# Mutating a minibinder against a Pseudomonas CHAP domain-containing protein

Target sequence: MKSEIKLIFKDFLMQPPPGVKFQLLIDGQVVDDNIVQNDDRPRIYSLISKNGQIAITLAGKELPSIKTRDTHEVTVQIVGNSGTKKGMHTATLNPGKSLSIVAISPWVKVPLTTSGAVSNDAFYEVEYGVKRTNETRTVKVVIQDMPRRILMEALSHRGSTQWAGNKSKKSLPHPTLSQSVEFPPNTNKCNLFVYDVLTAIGVNVALIEHGKSKYLPYFSKVSPPLAGEWANGQRLLNSWKVERTPLPGDVGAYAMNYSDASGHVGFVLTKGVCISAGWEKVEVNDAGFRHATGNANPSDHDFTIFRRYKHSTPQ

Starting binder: MDFFYYYDFEFSDENAPIAKKIAKVMSGLAYILENKKGKLSEEEIKKILKIIKKLMKEFLKLSK

Modelled complex:
């Protein structure tokens, strides 16, 4: 039985990044530890199951083998120069299938001016999807300091399946207790994605307690702020100002009684464009803006509220 | 999407991993009851509640 992993690297502007150091892990085992140099071609790993082992090759070169399992957890870990772990993308490989991963590097190629100087505040060109027309479009974005930190972190996860509602398991450690809970498969994770991006850049987002469990004495119901809570303009969220007009780096939200969610929440890249955890992956598309841009089906909902970080350091 | 944490329990190093596994199972069952009850028969609901009750008893024993 043959399986395949296609891996391509992009910066958060969807361009080939300058040198990307990474590790490819399968079931926690490092099978490739390498650098990709300004290459826009996918790395194509061939996986062949034989005698309880999986032989892995890349362009004919043998890589460390792994033990055969029903499914495999595939992780791409981007690594900084000093070994600092940046950006992690996890997906599930099913037997006999092809898995494609677009790993987003936090590093960008900065064009030089005619004088050789680097443009510090140049526009970033970002590709995004339009759901109704199945089109891909490009938008230019000017990103300021804190919005830039938020969006660079969020965009580094574009294409990641770590927050996939359908298939991912994602752990939520408690900030002060020695406990973690797992967000199981078939659980919407849009609010967890927002929480994880913000906490990764040092923005404190308090977990919200929703009272005692109806069925579990001594247990409390707790989560990151829900989409409906981000969307509720009467709810105070520390360090977040309610806004009517979207700007890059805002949290955008709408409330809706879905069977598995209280609405949708994501980051505004610019007016008309959102980055959020979807059912299958982190996506950059027109979610939350489809009526405003004339690209909505009747069942689509636009963001009803935006929340802007106050640019203060909560202590 | 509420998930469940427990507070005010102390477990020995030996018991803590076991307690965490029990808590995880109980939380999954409670999630099903709170969010997917309409897809369950009355008998299935009664079964889940009985399992939760048994698991909670075992969880509490580990905290002694």
């Amino acid at each position: 039985m043959k399986s395949e992993i296609k891996l391509i690297f992009k910066d958060f502007l969807m361009q080939p990044p300058p040198g990307v150091k990474f590790q490819l892990l399968i079931d926690g085992q490092v099978v490739d530890d390498n650098i990709v140099q300004n290459d826009d071609r996918p790395r194509i790993y061939s996986l062949i199951s034989k005698n309880g082992q999986i032989a892995i090759t890349l362009a004919g070169k043998e890589l460390p083998s792994i033990k055969t399992r029903d499914t495999h957890e595939v992780t791409v870990q981007i690594v900084g120069n000093s070994g600092t772990k940046k950006g992690m993308h996890t997906a599930t490989l099913n037997p006999g299938k092809s898995l494609s991963i677009v790993a987003i590097s936090p590093w960008v190629k900065v064009p030089l001016t005619t004088s050789g100087a680097v443009s510090n505040d140049a526009f970033y060109e970002v590709e995004y999807g339009v759901k109704r027309t199945n089109e891909t479009r490009t938008v230019k974005v000017v990103i300021q300091d804190m919005p830039r930190r938020i969006l660079m972190e969020a965009l580094s996860h574009r294409g990641s399946t770590q927050w996939a509602g359908n298939k991912s398991k994602k752990s939520l450690p408690h900030p002060t207790l020695s406990q973690s809970v797992e967000f199981p498969p078939n659980t919407n994770k849009c609010n967890l994605f927002v929480y994880d991006v913000l906490t990764a850049i040092g923005v404190n987002v308090a977990l919200i307690e929703h009272g005692k469990s109806k069925y579990l004495p001594y247990f409390s119901k707790v989560s990151p702020p829900l989409a409906g809570e981000w969307a509720n303009g009467q709810r105070l969220l520390n360090s977040w100002k309610v806004e009517r007009t979207p700007l890059p780096g805002d949290v955008g939200a709408y409330a809706m009684n879905y069977s598995d969610a209280s609405g949708h929440v994501g980051f505004v890249l610019t007016k008309g464009v959102c980055i959020s955890a979807g059912w299958e992956k982190v996506e950059v598309n027109d979610a939350g803006f489809r009526h405003a841009t004339g690209n909505a089906n009747p069942s689509d909902h636009d963001f009803t509220i935006f929340r802007r970080y106050k640019h203060s350091t909560p202590q | 999407m509420d998930f469940f944490y427990y507070y005010d329990f102390e477990f020995s190093d030996e018991n803590a991993p076991i307690a965490k596994k029990i808590a995880k199972v109980m939380s999954g069952l409670a999630y099903i009851l709170e969010n997917k009850k309409g897809k369950l028969s009355e008998e299935e609901i009664k079964k889940i509640l009985k399992i939760i009750k048994k698991l909670m008893k075992e969880f509490l024993k580990l905290s002694k």

All structures and effects on binding here are computed predictions, with nothing measured at the bench.

## Design 1: F3Q+F9W+A30V

The starting binder is our first template, meaning the best design so far. Its loop residue F3 rests against target V181, F183 and P184 and pairs backbones with V222. Binder F9, also in a loop, touches target Y218, while A30 in helix 1 meets target L216.

Predicted binding is far looser than the template's, and no reliable pose emerges. Losing a ring against a nonpolar patch may matter, but the mutations cannot be judged separately.

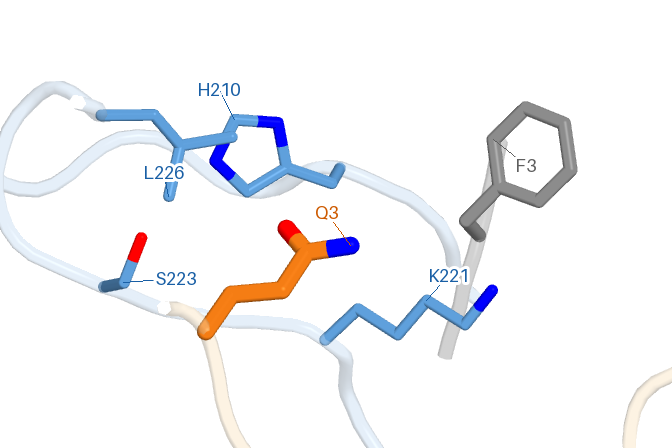
F3Q near target H210, K221 and L226, with the old side chain gray, the new one orange and target residues blue. The close-ups each come from a single predicted structure, whose polar contacts are dashed; the text counts only contacts that most of the models share.

## Design 2: F3M+Y5M+L33W

Alongside F3, this changes strand residue Y5, which contacts target H174, Q179, V181 and V222, and helix 1 residue L33, which touches target Y215.

The design is predicted to underperform the template by a wide margin. Its placement is uncertain; flexible methionines may substitute poorly for flat rings in the starting arrangement.

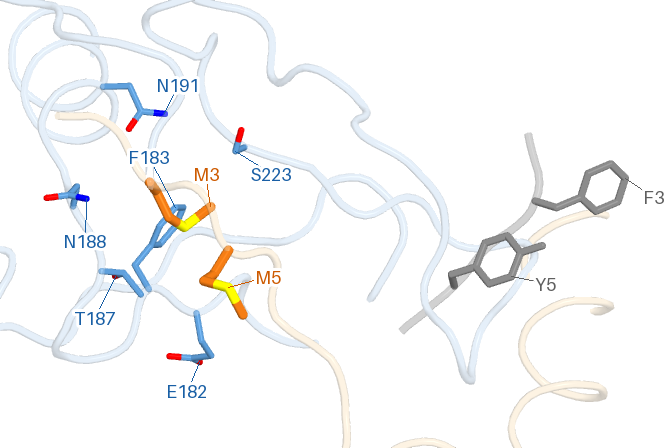
F3M+Y5M near target E182, F183 and N191.

## Design 3: F3L+Y5Q+Y6L

F3 and Y5 change together with strand residue Y6, which lies against target Q179 and F219.

Following these mutations, modelled binding is greatly reduced, without a dependable pose. The binder's N-terminal segment may need some aromatic surface.

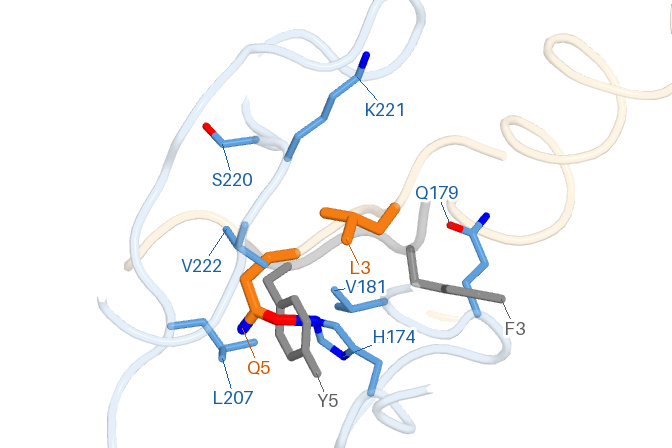
F3L+Y5Q near target H174, Q179, V181 and V222.

## Design 4: D2G+F4G+S12D

Binder loop residue D2 hydrogen-bonds to target H210. F4, on the strand, contacts target S213, L216, F219 and K221, while loop residue S12 has no steady partner.

Predicted binding is tighter, and this becomes the template. The pose shifts: the G2 backbone bonds to target N191, and G4 takes over from F3 in pairing with target V222. Binder F3 moves to target K221, and Y5 gains target S213 and L216. Glycine's small size and flexibility may let the backbones approach more easily, though no mutation is isolated.

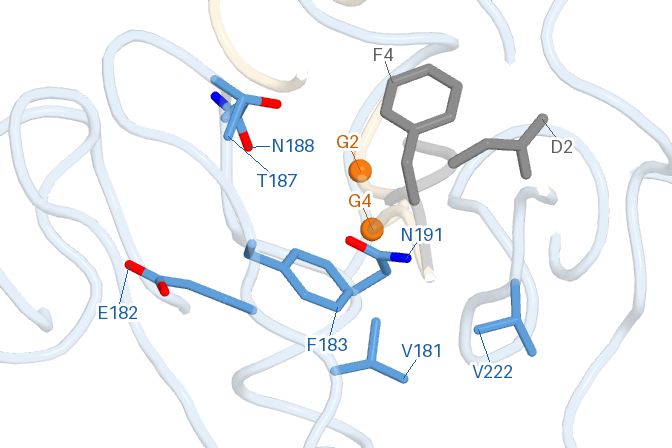
D2G+F4G near target V181, N191 and V222.

## Design 5: L49V+F59L+L60N

In binder helix 2, L49, F59 and L60 touch target Y215, F219 and Y218, respectively.

This design is expected to fall far short of the template, and its pose is unresolved. Smaller or more polar side chains probably cover these target rings less well.

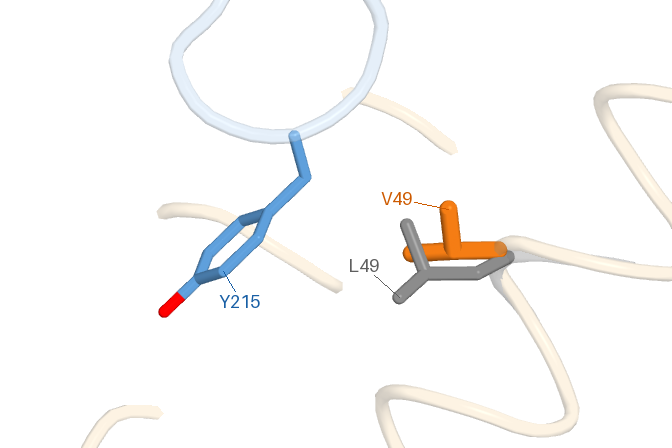
L49V beside target Y215.

## Design 6: Y7L+K37A

Strand residue Y7 now leans on target F219 and bonds through its backbone to target Q179. K37, in helix 1, has no lasting contact.

With these mutations, computed binding drops sharply, and no clear pose remains. The lost tyrosine ring is the likelier cause, since it sits at the interface.

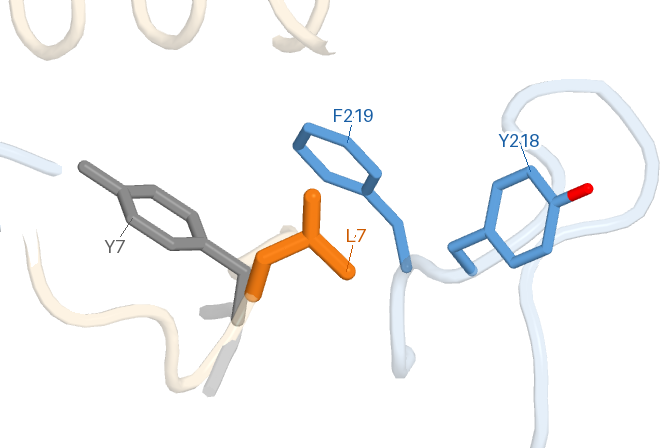
Y7L beside target Y218 and F219.

## Design 7: N35Q+M56R

N35 in helix 1 grazes target S259, whereas M56 in helix 2 nestles against target L216, P217 and F219.

Binding is predicted to be much looser, with no settled placement. Burying arginine's charge in this nonpolar patch would plausibly be costly.

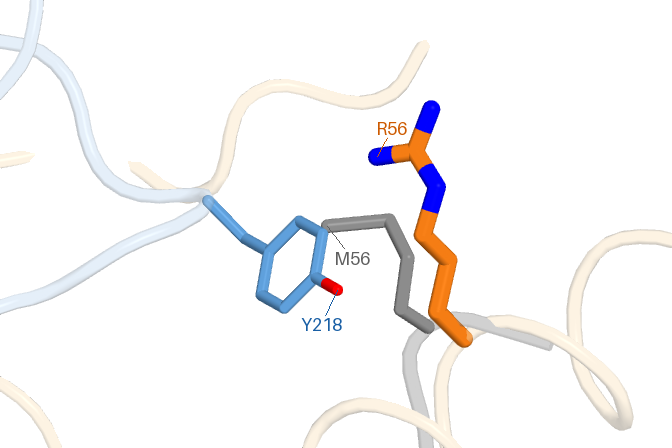
M56R near target Y218.

## Design 8: Y7K+M56R

Binder Y7 and M56, both touching target F219, become positively charged.

The model has this design badly underperforming the template and cannot place it reliably. Charge may again suit this surface poorly, although M56R is never tested alone.

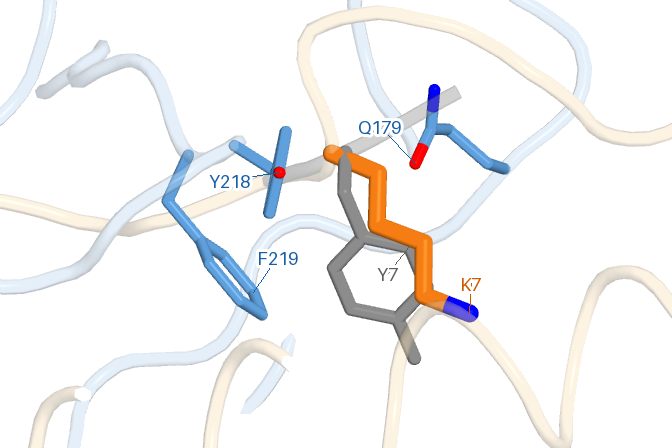
Y7K beside target Q179, Y218 and F219.

## Design 9: F3Q+A30K

In the template, binder F3 lies along target K221, and binder A30 faces target L216.

After these changes, predicted binding is much weaker and the pose uncertain. Lysine may crowd a space suited to alanine, or the missing ring may be responsible.

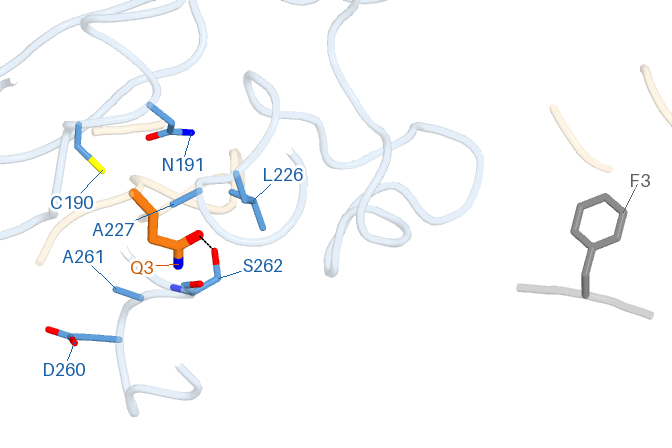
F3Q near target N191, L226 and D260.

## Design 10: M1R+F9E+K36R

The backbone of binder M1, at the chain's tip, bonds to target T187 and D260. F9 touches target Y218, and helix 1 residue K36 has no steady partner.

Predicted binding is looser than the template's. R1 only brushes the target, while E9 keeps target Y218 and adds a backbone bond to Q179. Binder Y5 loses target L216, and A23 loses target F219. Such losses may outweigh the gains.

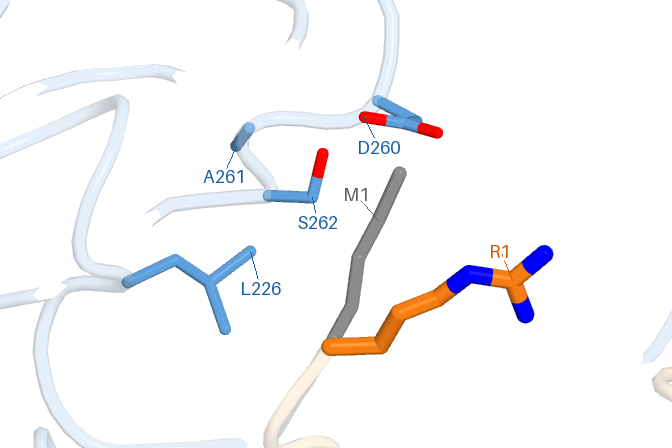
M1R near target L226, D260 and S262.

## Design 11: Y5M+S27F+N35Y

Binder Y5 contacts target S213, L216, F219 and K221. In helix 1, S27 skims target P184, L216 and F219, and N35 skims target S259.

The design is predicted to perform like the template, which stays. M5 keeps target S213 and K221 and pairs backbones with E182. F27 reaches target E182, L216 and F219, while Y35 remains peripheral. Added helix packing may offset the lost strand ring.

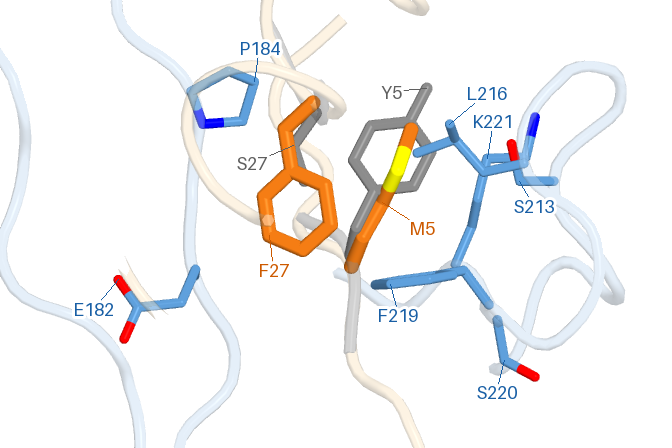
Y5M+S27F near target E182, L216, F219 and K221.

## Design 12: M1N+Y5S+Y7V

Binder M1, bonded to target T187 and D260, changes along with Y5 and Y7, which both contact target F219.

Following these mutations, expected binding falls steeply, and no trustworthy pose appears. Serine and valine are probably too short to preserve the strand's packing.

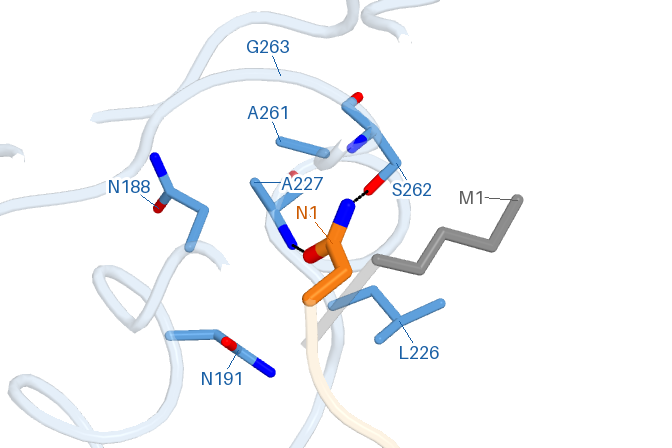
M1N near target N188, N191 and S262.

## Design 13: F3Y+F9G+D13L

All are binder loop positions: F3 touches target K221, F9 touches target Y218, and D13 has no regular partner.

Modelled binding is tighter, so these mutations are carried forward. Y3 retains target K221, while G9 and L13 barely reach the target. Binder Y7 gains target Y218, M1 gains target S262, and D8 forms a salt bridge with target K212. Removing F9's bulk may let its neighbours settle closer, but credit belongs to the set.

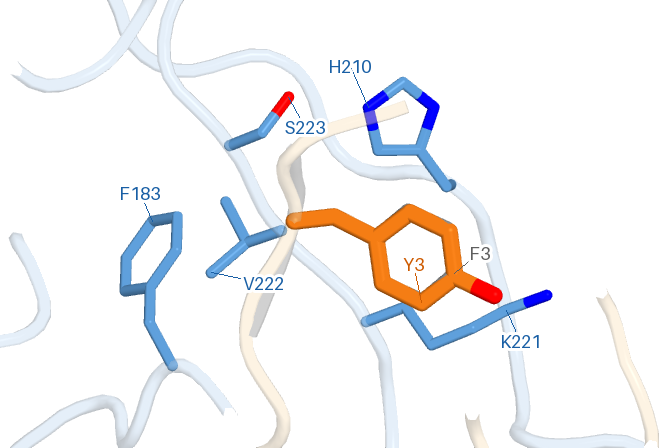
F3Y near target F183, H210 and K221.

## Design 14: D8L+E34L+L60E

Binder D8 forms a salt bridge with target K212 and hydrogen-bonds to S220. E34, in helix 1, pairs with the charge of target K221 and bonds to S213 and the K214 backbone. Binder L60 covers target Y218.

This design is predicted to trail the template by far, with no convincing pose. Leucine cannot form salt bridges and glutamate is a poor partner for an aromatic face, so each change could contribute.

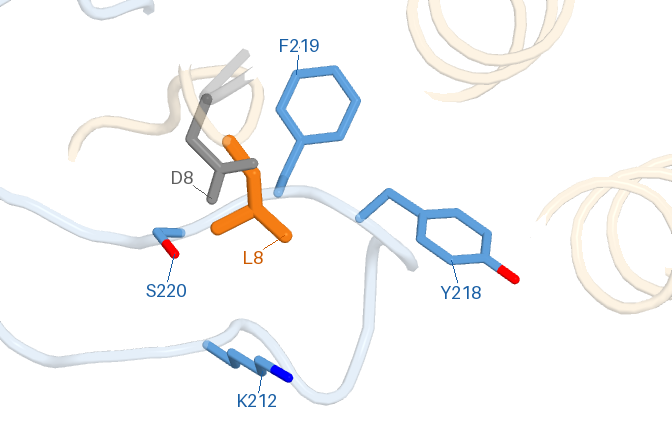
D8L beside target K212, Y218 and S220.

## Design 15: S27T+I32L

In binder helix 1, S27 lightly touches target P184 and L216, while I32 makes no steady contact.

With these mutations, predicted binding is enhanced, giving a new template. T27 sits against target L216 and F219, and L32 still lacks a partner. Binder Y7 trades its backbone bond to target Q179 for packing. Threonine's extra methyl plausibly fills a gap, though I32L may contribute.

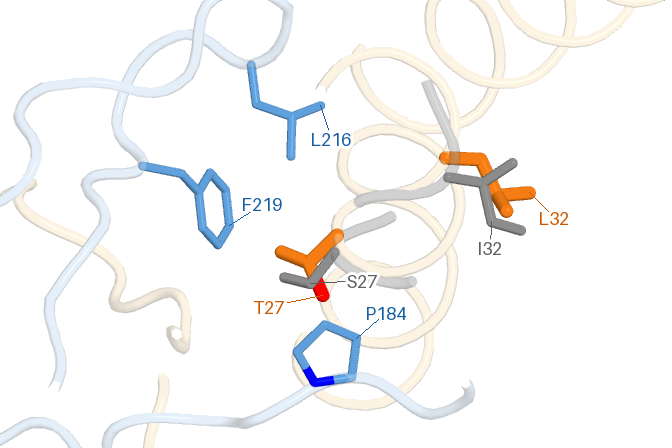
S27T+I32L with target P184, L216 and F219.

## Design 16: G2N+G4Q+D8K

The backbone of binder G2 bonds to target T187 and N191, and that of G4 to target V222. D8 holds its salt bridge with target K212.

Predicted binding is far looser than the template's. N2 now touches target F183, Q4 keeps target V222 and adds V181 and E182, and K8 forms a salt bridge with target E209. Binder Y5 loses its backbone pairing with target E182, and Y6 loses target H174. Larger side chains may displace the strand, but the contacts alone do not explain so large a drop.

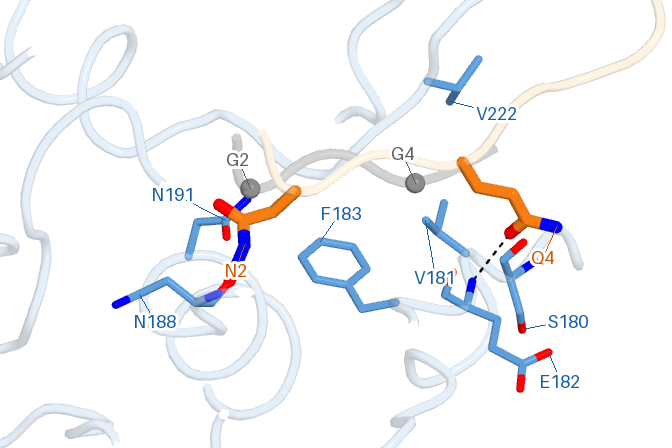
G2N+G4Q near target E182, F183 and V222.

## What the target wants

Design 15 is the overall best, predicted to bind far better than the start. It carries D2G+F3Y+F4G+F9G+S12D+D13L+S27T+I32L.

Final binder: MGYGYYYDGEFDLENAPIAKKIAKVMTGLAYLLENKKGKLSEEEIKKILKIIKKLMKEFLKLSK

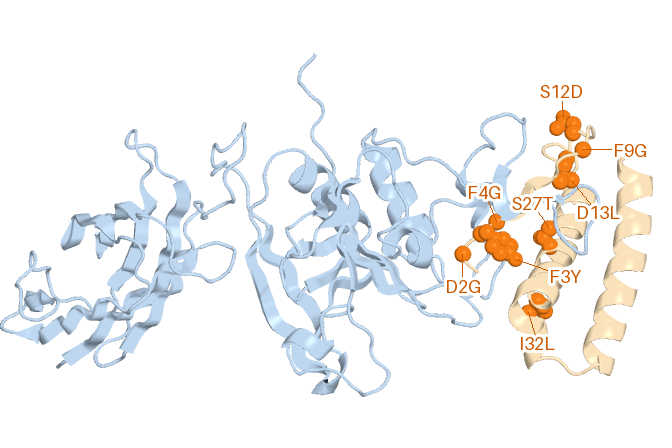
The final complex, with the target pale blue, the binder pale orange and side chains that differ from the start as orange spheres.

The predictions favor a binder strand that pairs closely with the target's backbone: binder G4, Y5 and Y6 with target V222, E182 and S220, respectively. They favor glycine at binder positions 2, 4 and 9, and aromatic rings at 3, 6 and 7. Position 5 takes tyrosine, or methionine when accompanied by S27F+N35Y.

They also favor nonpolar cover for target Y215, L216, Y218 and F219, supplied by binder A23, M26, T27, A30, L33, L49, M56, F59 and L60. Beside this patch, binder D8 and E34 match the charges of target K212 and K221.

Because the mutations come in groups, the cautions are inferences. The predictions disfavor stripping the strand's rings, shrinking or charging the helices' nonpolar contacts, enlarging G2 and G4, and removing the acids that meet the target's lysines.